User: How can a small helical protein grip a site that mixes exposed hydrophobic side chains with charges and open backbone groups? The target is a PRC-barrel domain-containing protein from a Clostridia bacterium.

Target: MRKGREIKNLPVIDVISGQQLGYVTGFKIAEHEVLEGLYMVSPDQKVHYLSREAISRIGKDAVLVKAGSEQVILDAPSAWSAEGGLNGSAVMTSTGEVLGVLSDILFEETKGHILGYEVSDGYFKDLIWGRKVIPVANVLTWGKDTVIVDERV

Starting minibinder: SDDEEELRRYMLAQEIIREMGGLLIEFLKSKGKEKEKIARKIYILQEILSEVSDDSKDVIAIFKLIIKINQ

Folding the sequences together gives this model.
């Protein structure tokens, strides 16, 4: 299991040449369920999209890619998101209790399945009171502005 | 699965931090031998936290600092 913040700023290495292509700067989530791909910033400050086909492995210290396939490393769309579209949405229980804001994902790195979400209530509150972790099964509603979760967590 | 177990351990780590946070509030309000007793409870939970979690060093460091300056 990895957290989205652990992947951010990892070097991206081409497994064919051994050359560093850039650093991870973000991730793309499909339908709140899977890490579909990664965003990479190259030395020229351009942002690229790494599809699932391009990613050979999300390692501990690097993301390994196959850059020899021309169709797997793309220019990022102008509306790319560093946080995979999490956008700091408010998180609330079904009884109306505010838990905080969406802050990160927890995923398994082999297939990219999202296991859960982190909710932050502020840096110092998180340090003293911990972060709330919402298993993916406990999300009831993915609203535009608000995510509703099961209070039984 | 190993990933589900890792998620459960991460959730357990957050529960331990919450318990430590509650004890820290009681520590700050307490005096004398009660204050020392509460500090020992926090240190026990820090040991458990470090066994459950590899990424809790910052939390442990900040708790130790707060306890040290308020003894």
């Amino acid at each position: 299991m990895r957290k989205g913040r652990e992947i951010k700023n990892l070097p991206v290495i081409d497994v064919i040449s051994g050359q560093q292509l850039g650093y991870v700067t973000g991730f793309k989530i499909a339908e709140h369920e899977v890490l579909e791909g990664l965003y990479m910033v190259s030395p020229d400050q351009k942002v690229h999209y790494l599809s699932r086909e391009a990613i050979s492995r999300i390692g501990k210290d690097a993301v390994l890619v196959k850059a020899g396939s021309e169709q797997v490393i793309l220019d990022a769309p102008s509306a790319w998101s560093a946080e995979g579209g999490l956008n700091g949405s408010a998180v609330m229980t079904s009884t109306g209790e505010v838990l905080g804001v969406l802050s990160d994902i927890l995923f398994e790195e082999t297939k990219g399945h999202i296991l859960g979400y982190e909710v932050s209530d502020g840096y110092f509150k998180d340090l003293i009171w911990g972060r709330k972790v919402i298993p993916v099964a406990n999300v009831l509603t993915w609203g535009k502005d608000t995510v509703i979760v099961d209070e039984r967590v | 699965s190993d990933d589900e177990e890792e998620l459960r351990r991460y959730m357990l780590a957050q529960e331990i931090i919450r318990e430590m946070g509650g004890l820290l509030i009681e520590f700050l309000k307490s005096k004398g031998k009660e204050k020392e007793k509460i500090a020992r409870k926090i240190y026990i939970l820090q040991e458990i936290l470090s066994e459950v979690s590899d990424d809790s060093k910052d939390v442990i460091a900040i708790f130790k600092l707060i306890i040290k300056i308020n003894q």

Advisor: It must cover the greasy patches while giving polar groups partners. All structures and binding outcomes here come from computation, not measurement.

The binder's first helix runs along the site, with Leu7, Tyr10 and Met11 against a surface including target Met1, Leu106, Leu115 and Val133. Further along, Ile17 and Ile25 meet target Trp129, while Phe63 in the third helix meets target Ile128. Each design is compared with the reference, the best so far.

User: What does E6D/G22K/I25T do in the first helix?

Advisor: Predicted binding is improved, and this becomes the reference. The shorter Asp6 keeps its hydrogen bond to the backbone of target Met1. Lys22, like the glycine, only grazes target Trp129, and Thr25 largely gives up that contact. Binder Val59 now rests on target Leu127, which may help, but no single mutation can be credited.

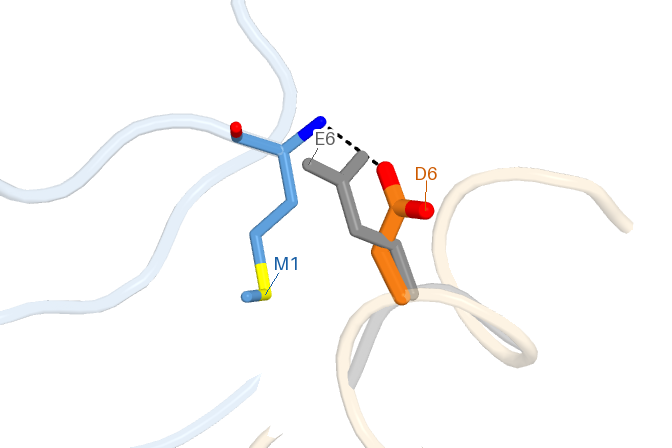
E6D beside target Met1, with the old side chain gray, the new one orange and target residues blue. Throughout, dashed lines are the polar contacts of just the one model drawn; the discussion ignores those that don't recur across predictions.

User: And I62L, in the third helix?

Advisor: It greatly reduces predicted binding. Ile62 only brushes target Ile128, whereas leucine settles on target Leu127, and binder Val59 loses its hold there. The differently branched side chain may displace a useful neighbor.

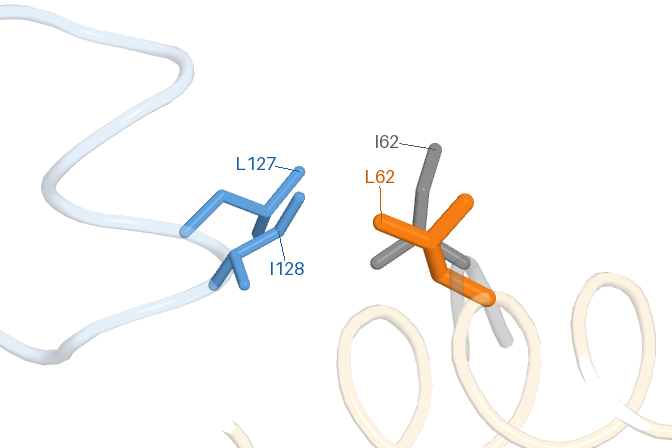
I62L with target Leu127 and Ile128.

User: How does D3I/Q14E/I17R fare?

Advisor: Predicted binding is sharply reduced, with no reliable pose. In the reference, Asp3 and Gln14 hydrogen-bond to the backbone of target Met1 and Arg131 respectively, and Ile17 lies on target Trp129 and Gly130. Isoleucine's side chain cannot hydrogen-bond and the other two mutations add charge, so any could contribute.

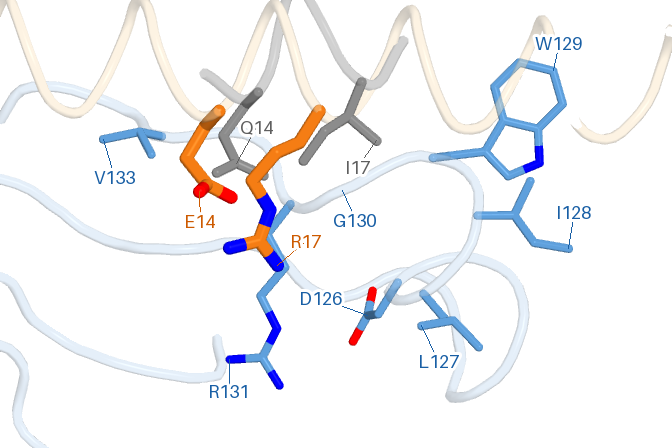
I17R and Q14E near target Trp129, Gly130 and Arg131.

User: What about L7W/V59I?

Advisor: Predicted binding is much reduced, and the binder has no dependable placement. Both mutations enlarge a contacting side chain: Leu7 against target Met1 and Leu115, and Val59 against target Leu127. Crowding is plausible at either.

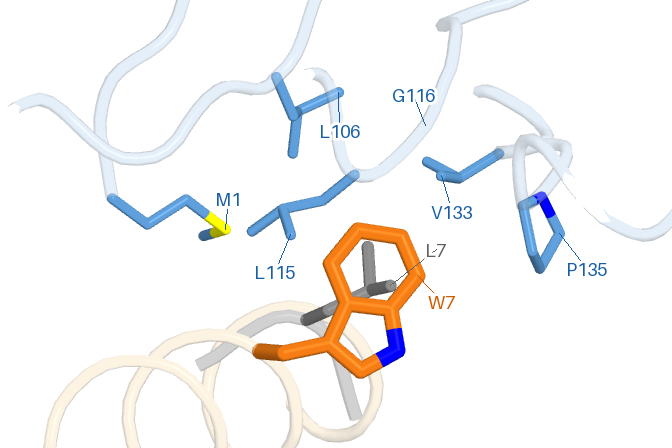
L7W with target Met1, Leu106 and Leu115.

User: What happens with L7I/G21R/D55N?

Advisor: There is a large reduction in predicted binding, and the pose is uncertain. Isoleucine reshapes the contact with target Met1 and Leu115, arginine adds bulk where glycine skims target Ile128 and Trp129, and asparagine removes the charge that pairs with target Lys3. Their effects cannot be separated.

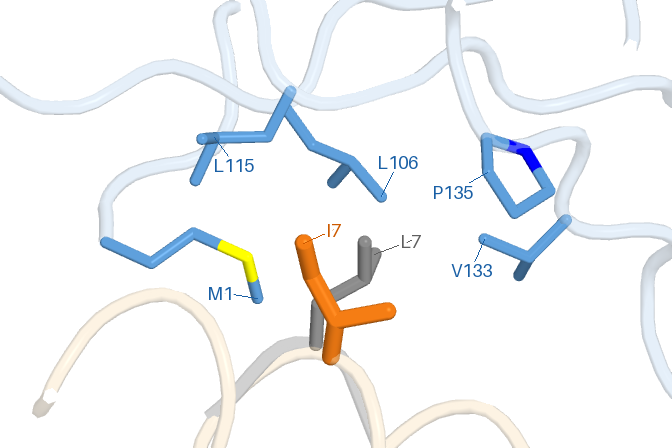
L7I, overlaid on the reference pose, near target Met1 and Leu115.

User: And Y10S/Q14A/F63W?

Advisor: Predicted binding is heavily reduced, leaving no trustworthy pose. Tyr10 normally covers target Leu106 and Val133 and hydrogen-bonds to target Arg5 and Glu118, a reach serine probably cannot match. Alanine also forfeits the bond to target Arg131, and tryptophan adds bulk at target Ile128.

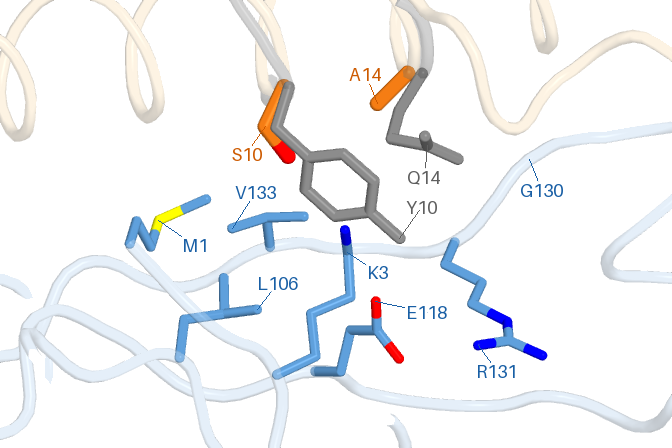
Y10S and Q14A, overlaid on the reference pose, near target Leu106, Glu118 and Arg131.

User: Does D2N/E4K, at the start of the first helix, matter?

Advisor: It reduces predicted binding. Neither position steadily touches the target before or after, so contacts offer no explanation. Acidic residues often stabilize the beginning of a helix, and that support may be lost.

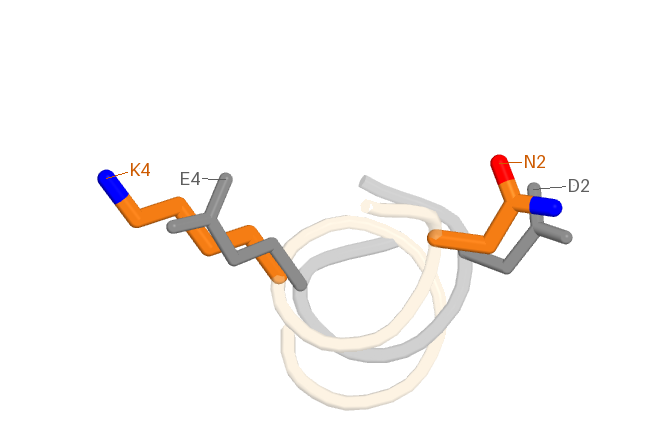
D2N and E4K, with no target residue close enough to draw.

User: What does L7F do?

Advisor: Predicted binding is greatly reduced. Phenylalanine keeps target Met1 and Leu115 and adds Leu106, Gly116, Val133 and Pro135, but binder Val59 comes off target Leu127. A local gain may be unsettling the fit elsewhere.

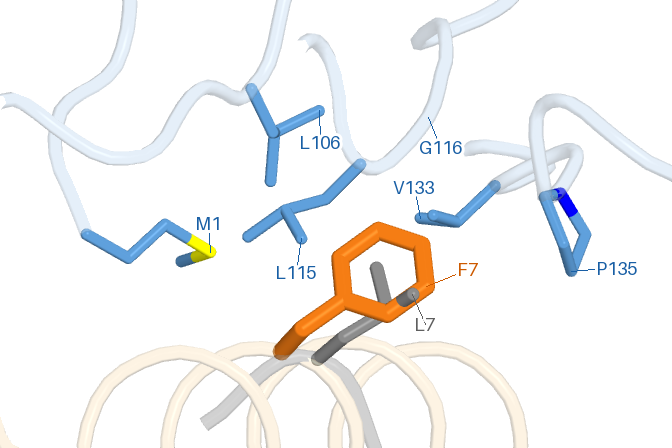
L7F among target Met1, Leu106, Leu115, Val133 and Pro135.

User: How about I17F/R18A/V59S?

Advisor: The set strongly reduces predicted binding, and no convincing pose emerges. Alanine removes a positive charge near target Lys132, which might seem helpful. However, phenylalanine adds bulk at target Trp129 and serine offers little surface to target Leu127. The cause remains open.

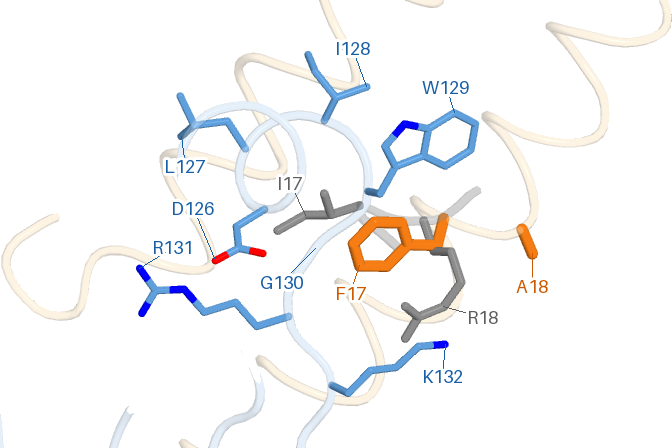
I17F and R18A, overlaid on the reference pose, near target Trp129 and Lys132.

User: And the loop mutation S56A?

Advisor: Predicted binding is reduced. Neither residue has a lasting target contact, so any explanation is indirect. The serine hydroxyl might help shape the loop before the third helix.

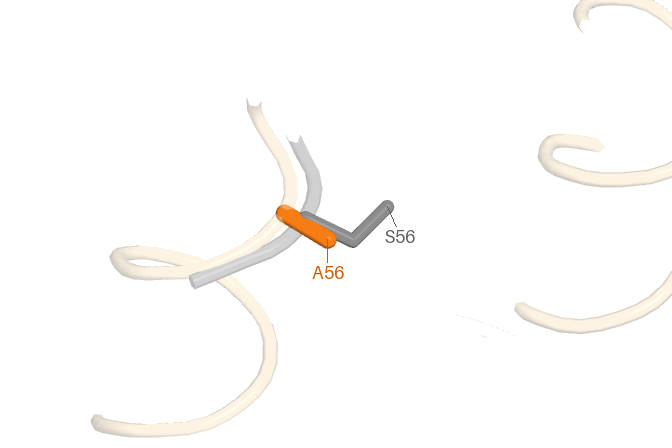
S56A, with no target residue within drawing range.

User: What comes of Y10W/R18I/L24N?

Advisor: Predicted binding is far weaker, without a credible pose. Tryptophan lacks the tyrosine hydroxyl suited to target Arg5 and Glu118, isoleucine removes the charge near target Lys132, and asparagine puts a polar group where Leu24 meets target Ile128. None is isolated here.

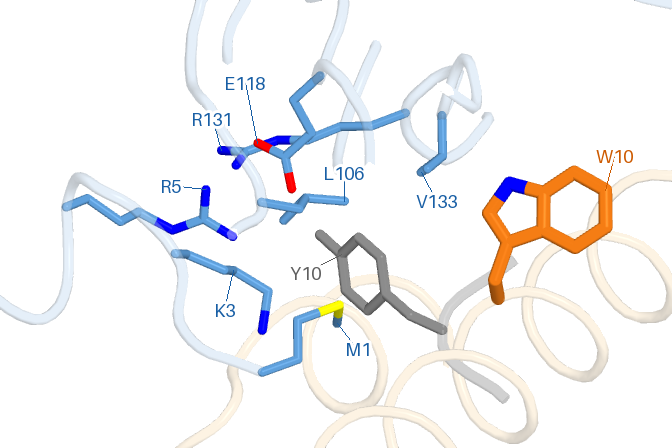
Y10W, overlaid on the reference pose, near target Arg5, Leu106 and Glu118.

User: What about D6E/L7R/V59I?

Advisor: Again predicted binding is sharply reduced and the placement unreliable. Glu6 already bonds to target Met1 in the starting design, so suspicion falls more on arginine's charge beside hydrophobic target Leu115, or on the larger isoleucine at target Leu127.

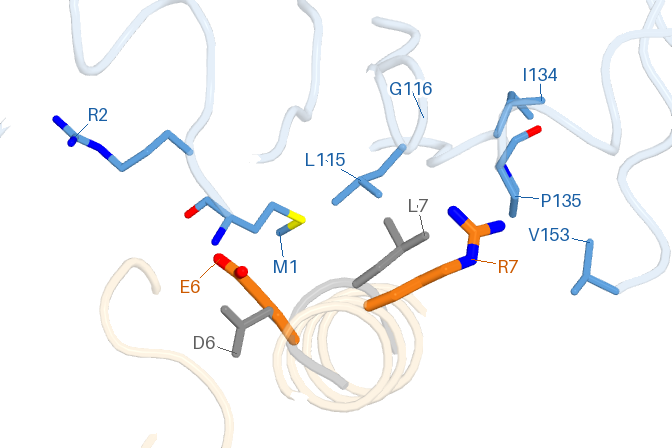
L7R and D6E, overlaid on the reference pose, near target Met1 and Leu115.

User: How does D58E fare in the third helix?

Advisor: It reduces predicted binding. Asp58 has no steady contact in this reference, while the longer glutamate reaches target Leu127, and binder Arg18 no longer sits near target Lys132. Placing a carboxylate beside leucine may cost more than it gains.

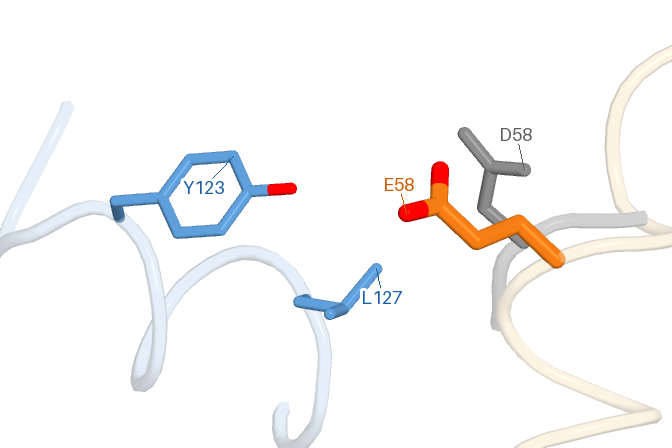
D58E with target Tyr123 and Leu127.

User: And M11D/I17T?

Advisor: Predicted binding is reduced by a wide margin, with no reliable pose. Met11 lies on target Val133 and Pro135, and Ile17 on target Trp129 and Gly130. Both replacements are smaller and more polar, probably a poor match for these surfaces.

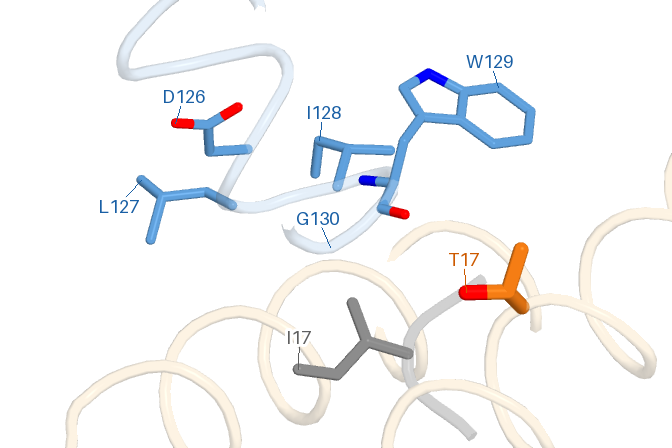
I17T, overlaid on the reference pose, near target Trp129 and Gly130.

User: What does Q46M do in the second helix?

Advisor: Predicted binding is reduced. Neither residue holds a target contact, yet binder Lys22 gains one with target Trp129 and binder Val59 leaves target Leu127. A shift in helix packing could be responsible.

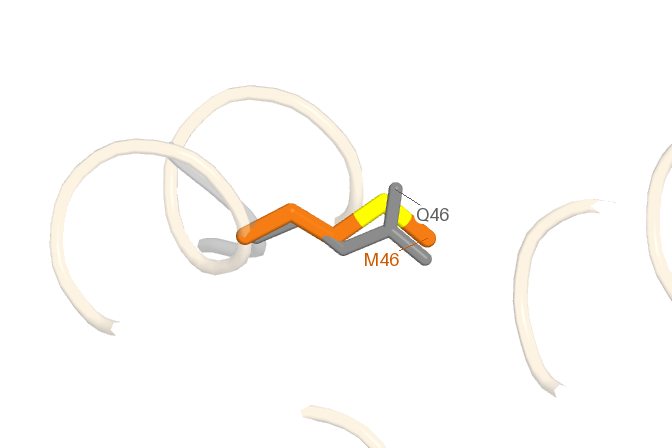
Q46M, with no target residue near enough to show.

User: How about R8K/T25M?

Advisor: This pair improves predicted binding and becomes the reference. Position 8 stays clear of the target, while methionine lies against target Trp129, which threonine scarcely reaches. A flexible, nonpolar chain suits an indole ring, making T25M the likelier contributor, though it is not tested alone.

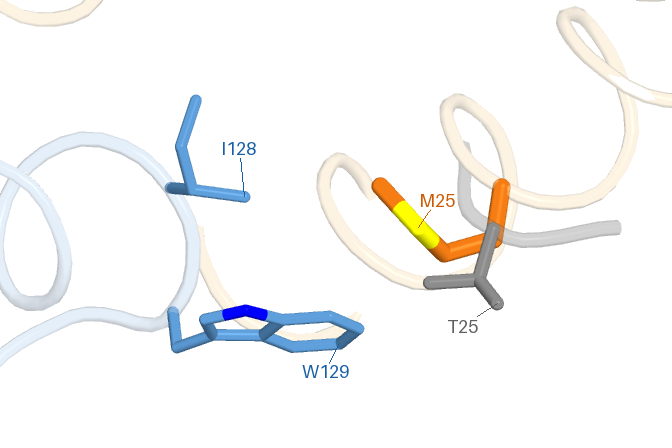
T25M with target Ile128 and Trp129.

User: And V59T?

Advisor: Predicted binding is improved, so the mutation is carried forward. Threonine has nearly valine's shape and keeps the contact with target Leu127, while adding a hydrogen bond to that residue's backbone. That combination probably explains the gain.

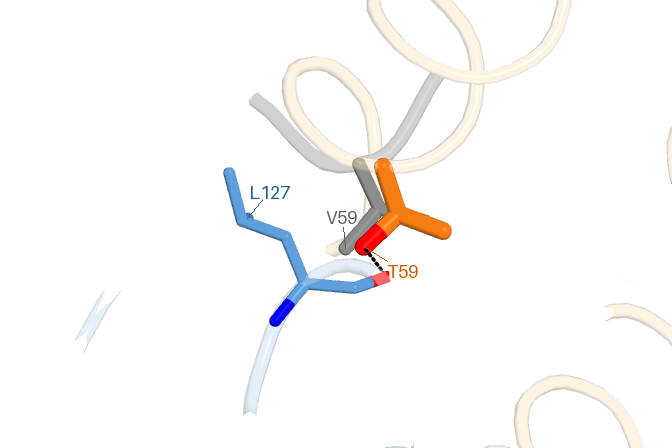
V59T with target Leu127.

User: What does I17R do alone?

Advisor: It reduces predicted binding. Arginine keeps the contact with target Gly130 but loses Trp129, although binder Tyr10 gains contact with target Glu118. Isoleucine's compact, nonpolar shape appears to fit the tryptophan better.

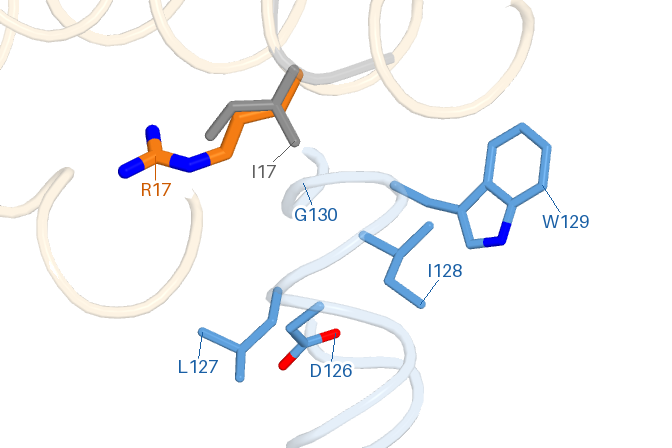
I17R with target Trp129 and Gly130.

User: And L7F on the present reference?

Advisor: Predicted binding is essentially unchanged, so Leu7 stays. The ring makes the same extra contacts as before. Binder Tyr10 gains target Met1 and binder Ile62 gains target Ile128, but Asp6 loses its hydrogen bond. No loss at target Leu127 appears this time, perhaps because Thr59 holds it, though R8K/T25M also distinguishes the two backgrounds.

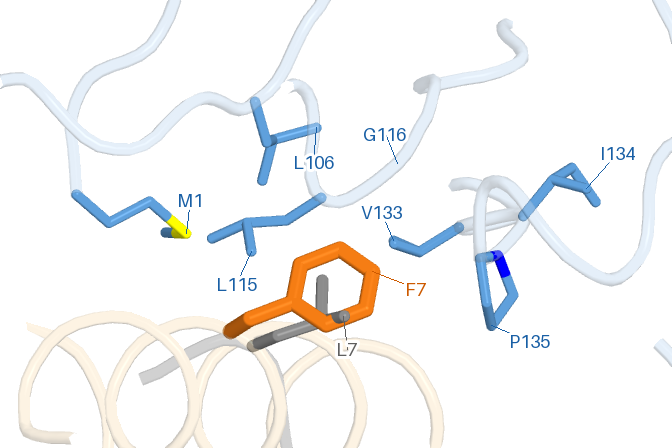
L7F among target Met1, Leu115, Val133 and Pro135.

User: Which design is best overall?

Advisor: The one carrying E6D/R8K/G22K/I25M/V59T. Its predicted binding is greatly improved over the start, and its interface is modelled with confidence.

Final sequence: SDDEEDLKRYMLAQEIIREMGKLLMEFLKSKGKEKEKIARKIYILQEILSEVSDDSKDTIAIFKLIIKINQ

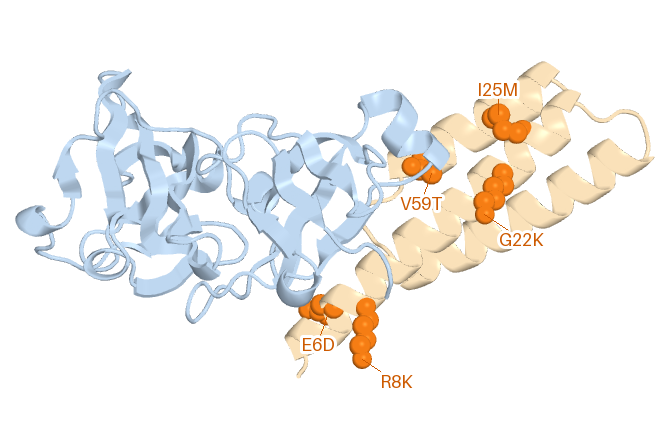
The final complex, with the target pale blue, the binder pale orange and side chains that differ from the start as orange spheres.

User: So what does this target want from a binder?

Advisor: The predictions favor nonpolar contacts supported by hydrogen bonds, many to the target's backbone. Binder Leu7 and Met11 cover target Met1, Leu115, Val133 and Pro135, while Tyr10 offers a ring to target Leu106 and a hydroxyl to target Arg5 and Glu118. Binder Asp3 and Asp6 bond to the backbone of target Met1, and Gln14 and Arg18 to that of target Arg131. Binder Asp55 pairs with target Arg5, and Asp58 bonds to target Tyr123. Much of this rests on modelled contacts and combined mutations.

At the other end, the predictions favor nonpolar Ile17 and Met25 on target Trp129, Leu24 and Phe63 on target Ile128, and a small residue that both packs and hydrogen-bonds, Thr59, on target Leu127. They disfavor arginine at 17, glutamate at 58, leucine at 62 and changes that pull position 59 off its partner. Extra bulk at 7 brings no predicted benefit, and even positions away from the interface, such as 46 and 56, are not free to vary.